Side-chain substitutions in a minibinder against the YTHDF3 YTH domain

The target was the YTH domain of human YTH domain-containing family protein 3 (YTHDF3), which recognizes N6-methyladenosine in RNA. The binding site consisted mostly of loops, with a few helix and strand residues, and was rich in basic and polar side chains.

Target sequence: GRVFIIKSYSEDDIHRSIKYSIWCSTEHGNKRLDAAYRSLNGKGPLYLLFSVNGSGHFCGVAEMKSVVDYNAYAGVWSQDKWKGKFEVKWIFVKDVPNNQLRHIRLENNDNKPVTNSRDTQEVPLEKAKQVLKII

Starting binder, 93 residues: QNMKFIDFDEYDYVENPEAKELFRQVERLHRRLIRASRRRRFLGLHRRIMPLLERALAVVRRAGDQDDVDAVYMLQFIFEERKREFLEMLRRQ

The binder met the target through a loop near its N-terminus and through helix 3. Each round made substitutions in the current lead, the best design up to that point, and was judged against it. All structures and binding outcomes here were computed predictions, and none came from an experiment. Residues belong to the binder unless marked as the target's.

Round 1. Y11F removed the hydroxyl from a loop tyrosine that rested against target G54. The predicted stability of the complex was essentially unchanged, and the starting design remained the current lead. F11 kept the same contact, suggesting that the ring was enough there.

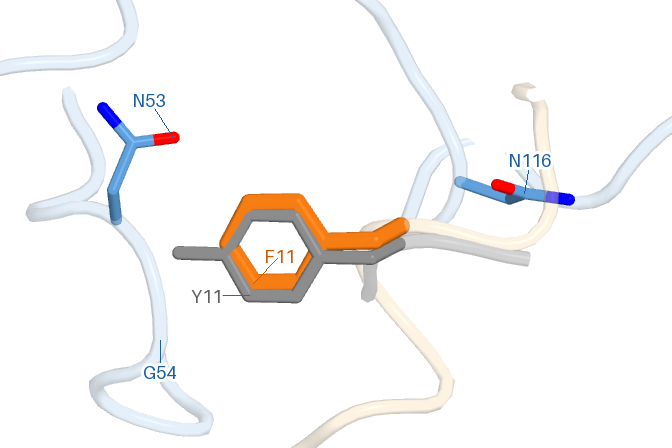
Y11F beside target N53, G54 and N116, with the old side chain gray, the new one orange and target residues blue. Only one of the repeated predictions is pictured each time, with dashes for its possible hydrogen bonds; the text counts only contacts that most of the models share.

Round 2. M74A shortened a helix 3 side chain that touched target K7, Y9 and N53. It was predicted neither to stabilize nor to destabilize the complex, and was not kept. Alanine still reached target Y9 and N53, so the long side chain appeared dispensable.

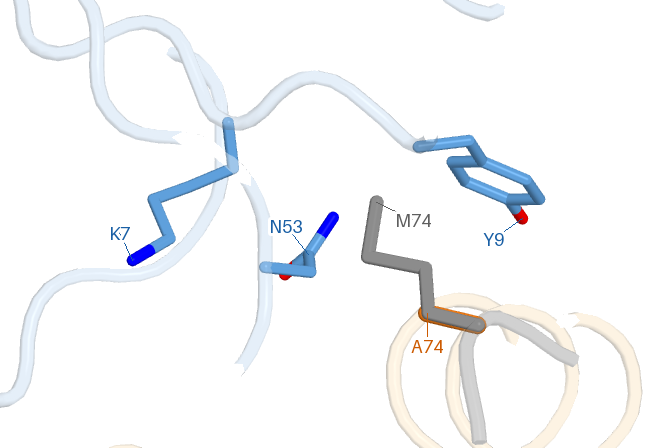
M74A with target K7, Y9 and N53.

Round 3. E10H and D12Q in the loop came with D67E and M74L in helix 3. E10 had formed a salt bridge with target K7 and hydrogen bonds to target N98 and the backbone of target G54 and G56. D12 had grazed target N116, D67 had paired with target R118, and M74 had lain against target K7, Y9 and N53. The set was predicted to destabilize the complex greatly and was dropped. No reliable binding pose emerged, and no single substitution could be blamed.

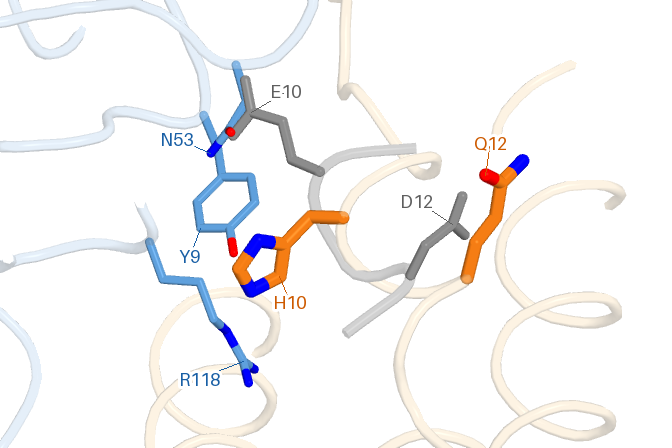
E10H and D12Q near target Y9, N53 and R118, with the old binder laid onto the new pose.

Round 4. K4R changed a loop lysine that paired with target E11, while Y73W enlarged a helix 3 residue that brushed target Y9. Predicted to destabilize the complex, the pair was set aside. The binder's placement was too uncertain for contacts to explain why.

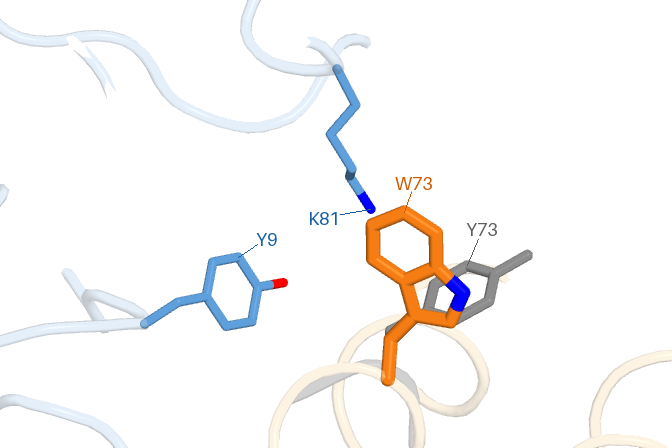
Y73W with target Y9 and K81.

Round 5. Q66E and Y73N both altered helix 3, where Q66 had no lasting target contact and Y73 only skimmed target Y9. Together they were predicted to stabilize the complex greatly, and this variant became the current lead. E66 lay against target H28 and hydrogen-bonded to it, D70 also bonded to that histidine, and D67 gained a salt bridge with target R32. N73 still hardly met target Y9. Better polar anchoring of the helix was a plausible cause, though neither substitution was tested alone.

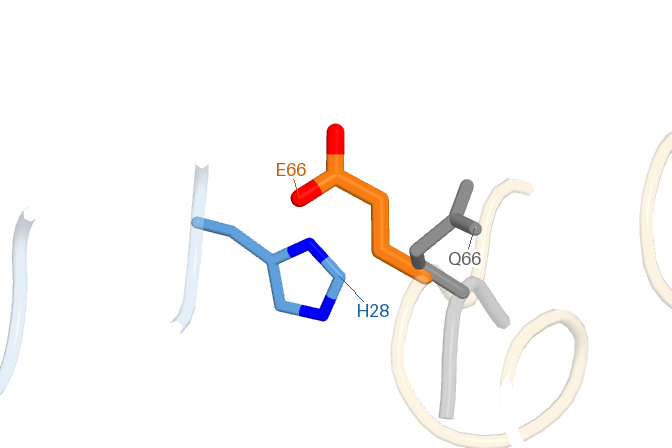
Q66E beside target H28.

Round 6. D9E and Y11F in the loop were combined with M74A and M89R in helix 3. D9 had grazed target N116, Y11 had touched and hydrogen-bonded to target N53, M74 had contacted target K7, Y9 and N53, and M89 had no steady partner. The combination was predicted to stabilize the complex, and all four were carried forward. E9 formed a salt bridge with target R102, probably thanks to its longer reach. F11 covered target N53 and G54, A74 met target Y9 and N53, and N73 settled against target Y9, while R89 stayed out of the interface. This round alone could not apportion the gain.

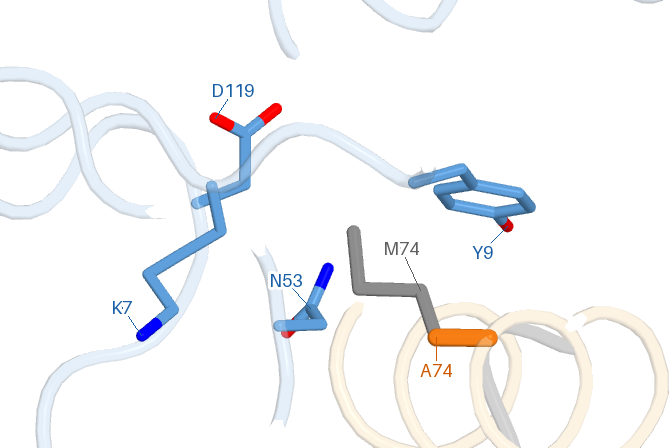
M74A among target K7, Y9, N53 and D119.

Round 7. F11H put a smaller, polar ring where phenylalanine had lain on target N53 and G54. A large destabilization was predicted, so F11 stayed. The model gave no trustworthy pose. Since tyrosine and phenylalanine had both served, the position probably needed a larger, less polar ring to cover the exposed glycine backbone.

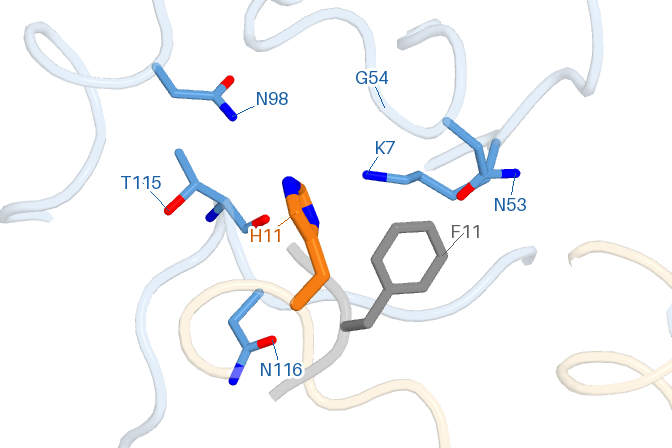
F11H with target residues including N53, G54 and N116.

Round 8. E10S trimmed the loop glutamate that bonded to target K7, G54, G56 and N98. Predicted stability hardly moved, and the current lead stood. Serine made only glancing contacts, and D7 lost its salt bridge with target R102. The glutamate's bonds apparently brought little net benefit, perhaps because burying a charge means stripping away its water.

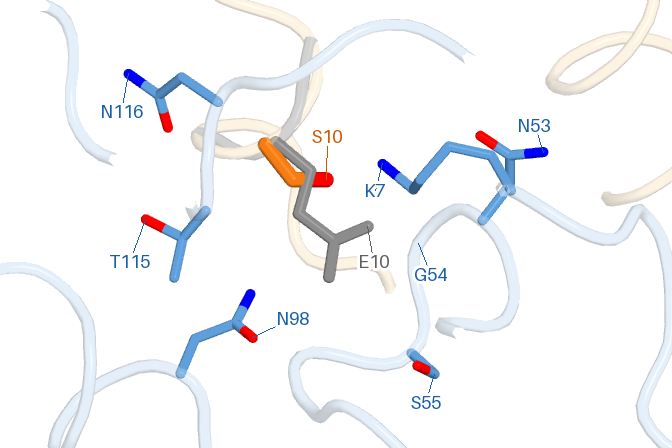
E10S with target residues including K7, G54 and N98.

Round 9. E10Q kept the size of that glutamate but removed the charge that paired with target K7. This was predicted to destabilize the complex and was not adopted. Q10 hydrogen-bonded to target S51 and the backbone of target G54, S55 and G56, while D7 lost its bonds to target N98 and R102. Taken with the serine result, this suggested that a long side chain paid its way here only when it could also pair with the lysine.

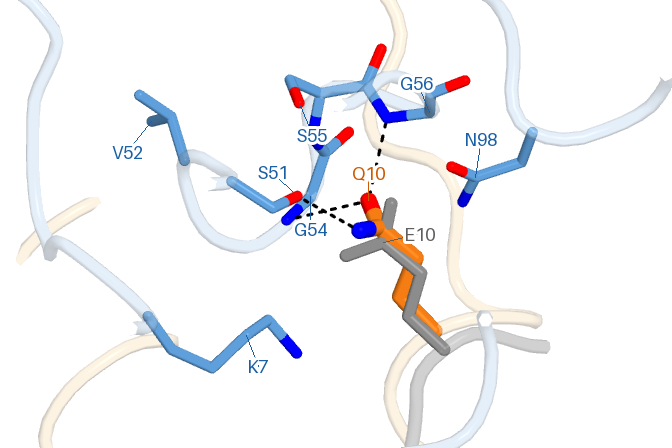
E10Q with target residues including K7, S51, G54, S55 and G56.

Round 10. A74M restored methionine where alanine sat against target Y9 and N53. The reversal was predicted to destabilize the complex severely, and A74 was retained. Methionine touched the same residues, but N73 lost contact with target Y9 and F77 with target S10. Its bulk may have held helix 3 away from the target. Because the two residues had been interchangeable in round 2, the preference for alanine seemed to depend on the other substitutions adopted since.

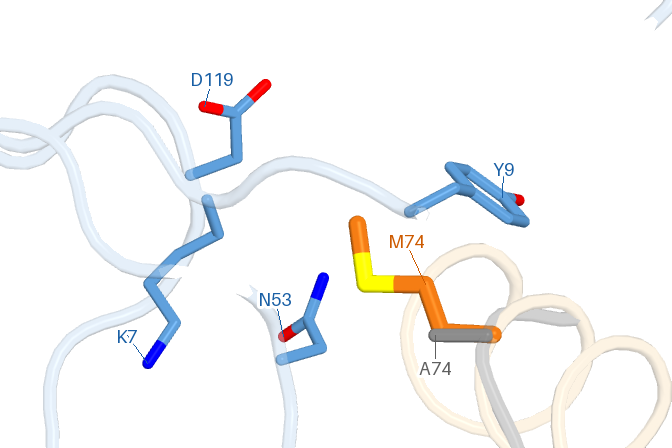
A74M among target K7, Y9, N53 and D119.

Round 11. D70T replaced a helix 3 aspartate that hydrogen-bonded to target H28. The prediction was a less stable complex, leaving the current lead in place. T70 leaned on target Y9 instead, and E66 and D67 also lost their hydrogen bonds to target H28. The aspartate therefore seemed to support a wider polar network around the histidine.

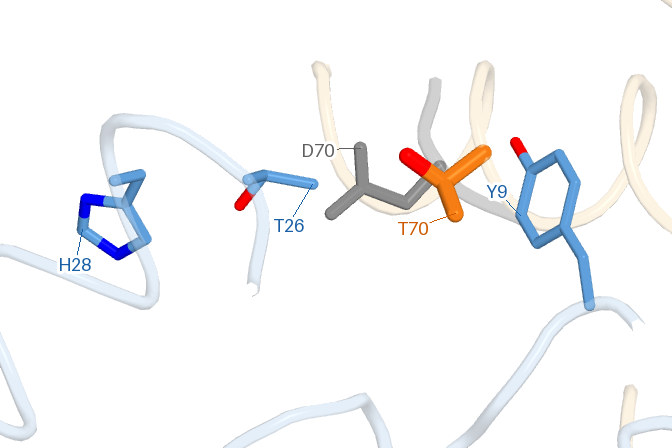
D70T with target Y9, T26 and H28.

Round 12. E66H and F77L changed two helix 3 residues: E66 had hydrogen-bonded to target H28, and F77 had nestled against target Y9, S10 and Q79. The pair was predicted to destabilize the complex strongly and was discarded. H66 touched target H28 without the hydrogen bond, L77 reached only target Y9, and D67 lost its salt bridge with target R32. Reduced aromatic packing, weaker polar anchoring or both could have been responsible.

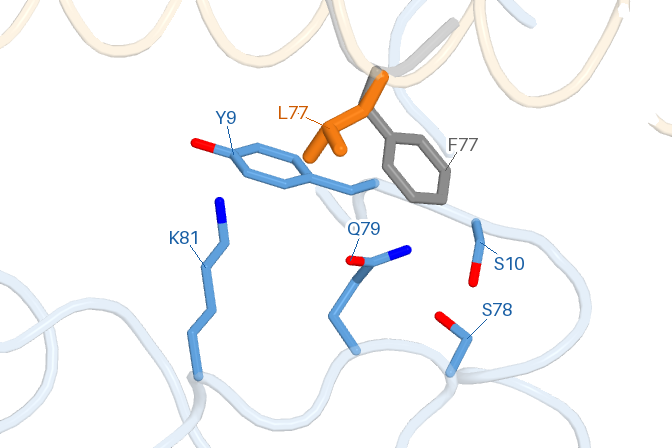
F77L with target Y9, S10, S78, Q79 and K81.

Round 13. A63N in helix 2 accompanied E66Q, D68S and N73Y in helix 3. A63 and D68 had no steady target contacts, E66 bonded to target H28, and N73 touched target Y9. The complex was predicted to be about as stable as before, so the set was not taken up. Q66 and Y73 still contacted the same partners, though the hydrogen bond from position 66 was gone, as was the salt bridge from E15 to target K112. Undoing round 5 thus had no evident cost in this company, possibly because other substitutions compensated.

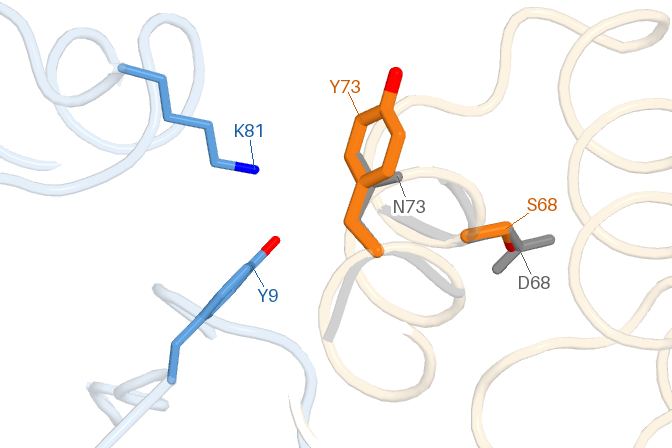
N73Y and D68S, shown with target Y9 and K81.

Round 14. D68S, now alone, removed a helix 3 charge that had no regular partner on the target. It was predicted to stabilize the complex and entered the current lead. S68 made no steady contact either, so the contacts did not explain the gain. Less repulsion among the neighboring acids E66, D67 and D70 was one possibility. The result also suggested that the other substitutions of round 13 had together offset this benefit.

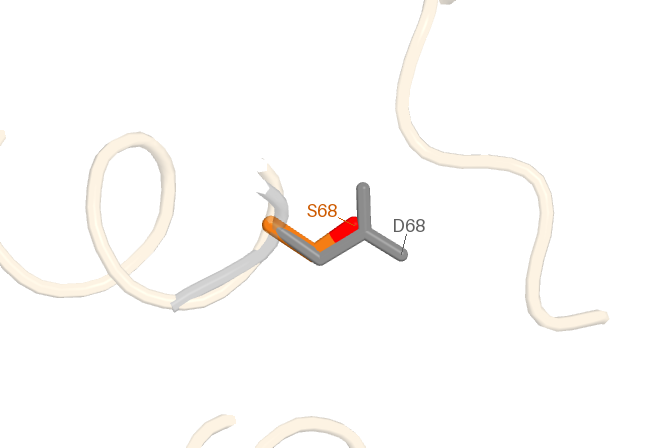
D68S, with no target residue close enough to be drawn.

Round 15. Y13D was paired with D70T. In the loop, Y13 had spread across target N116, S117 and R118, while D70 had hydrogen-bonded to target H28 and Y9. These substitutions were predicted to destabilize the complex sharply, and neither was kept. D13 formed salt bridges with target K112 and R118, and T70 touched target R118, but E15 lost target K112 and F11 lost target N53. The new charge pairs apparently could not replace the lost packing and bonds. Since D70T had already been unfavorable alone, the share due to Y13D was uncertain.

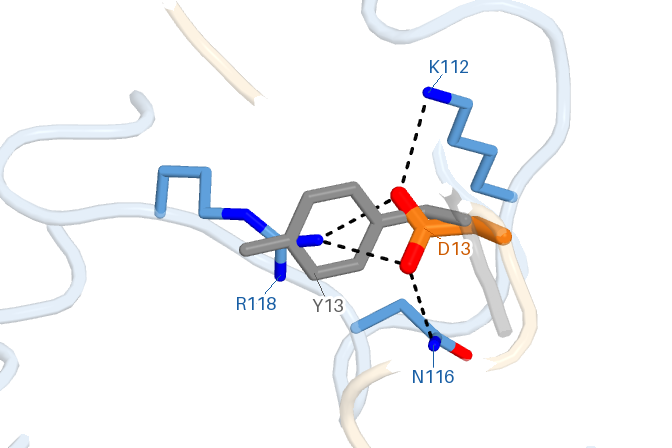
Y13D near target K112, N116 and R118, with the old binder laid onto the new pose.

Round 16. E66N placed a shorter, neutral side chain where glutamate rested on target H28. No appreciable change in stability was predicted, and E66 remained. Asparagine kept that contact, suggesting that a negative charge was not essential here.

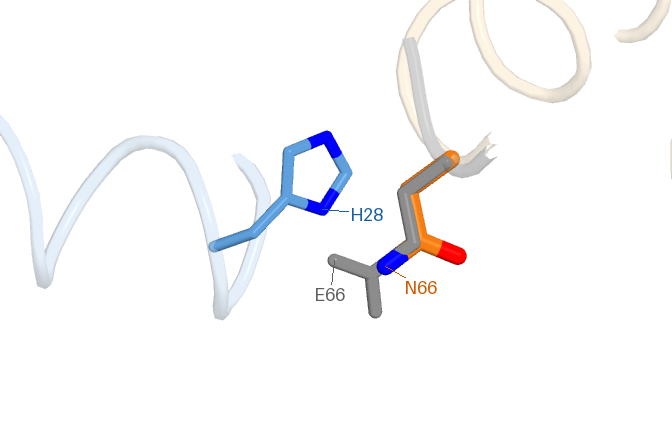
E66N beside target H28.

The best design overall came from round 14 and carried D9E, Y11F, Q66E, D68S, Y73N, M74A and M89R. Its interface was modelled with confidence, and its complex was predicted to be far more stable than that of the starting design.

Final sequence: QNMKFIDFEEFDYVENPEAKELFRQVERLHRRLIRASRRRRFLGLHRRIMPLLERALAVVRRAGDEDSVDAVNALQFIFEERKREFLERLRRQ

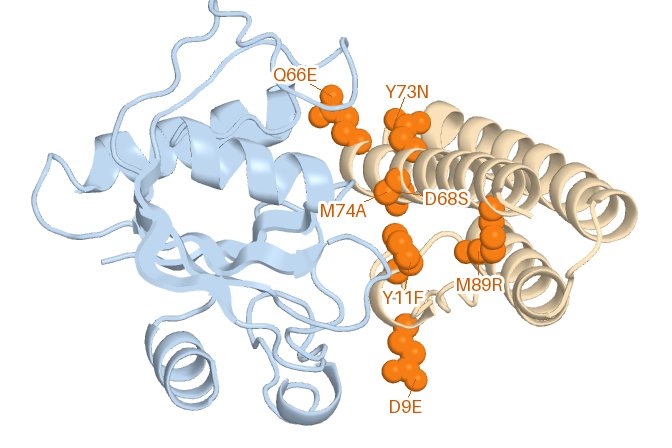
The whole final complex, with the target pale blue, the binder pale orange and the side chains that differ from the start as orange spheres.

In the binder's loop, the predictions favored phenylalanine or tyrosine at position 11, over target N53 and G54. Less directly, they supported keeping Y13 across target N116, S117 and R118. Acidic residues surrounded these rings: D7 bonded to target G54 and N98, while E9, E10 and E15 paired with target R102, K7 and K112, respectively. Position 10 also tolerated serine.

On helix 3, the predictions favored aspartate at position 70 for target H28, serine over aspartate at 68, and, in the later designs, a small alanine at 74 against target Y9 and N53. The best design also kept D67 between target R32 and R118, and the F77 ring against target Y9, S10 and Q79, although neither was tested alone. Position 66 accepted glutamate or asparagine. The choices predicted to be worth avoiding were histidine at 11, glutamine at 10, threonine at 70 and a return to methionine at 74, with weaker evidence against giving up the aromatic rings at 13 and 77.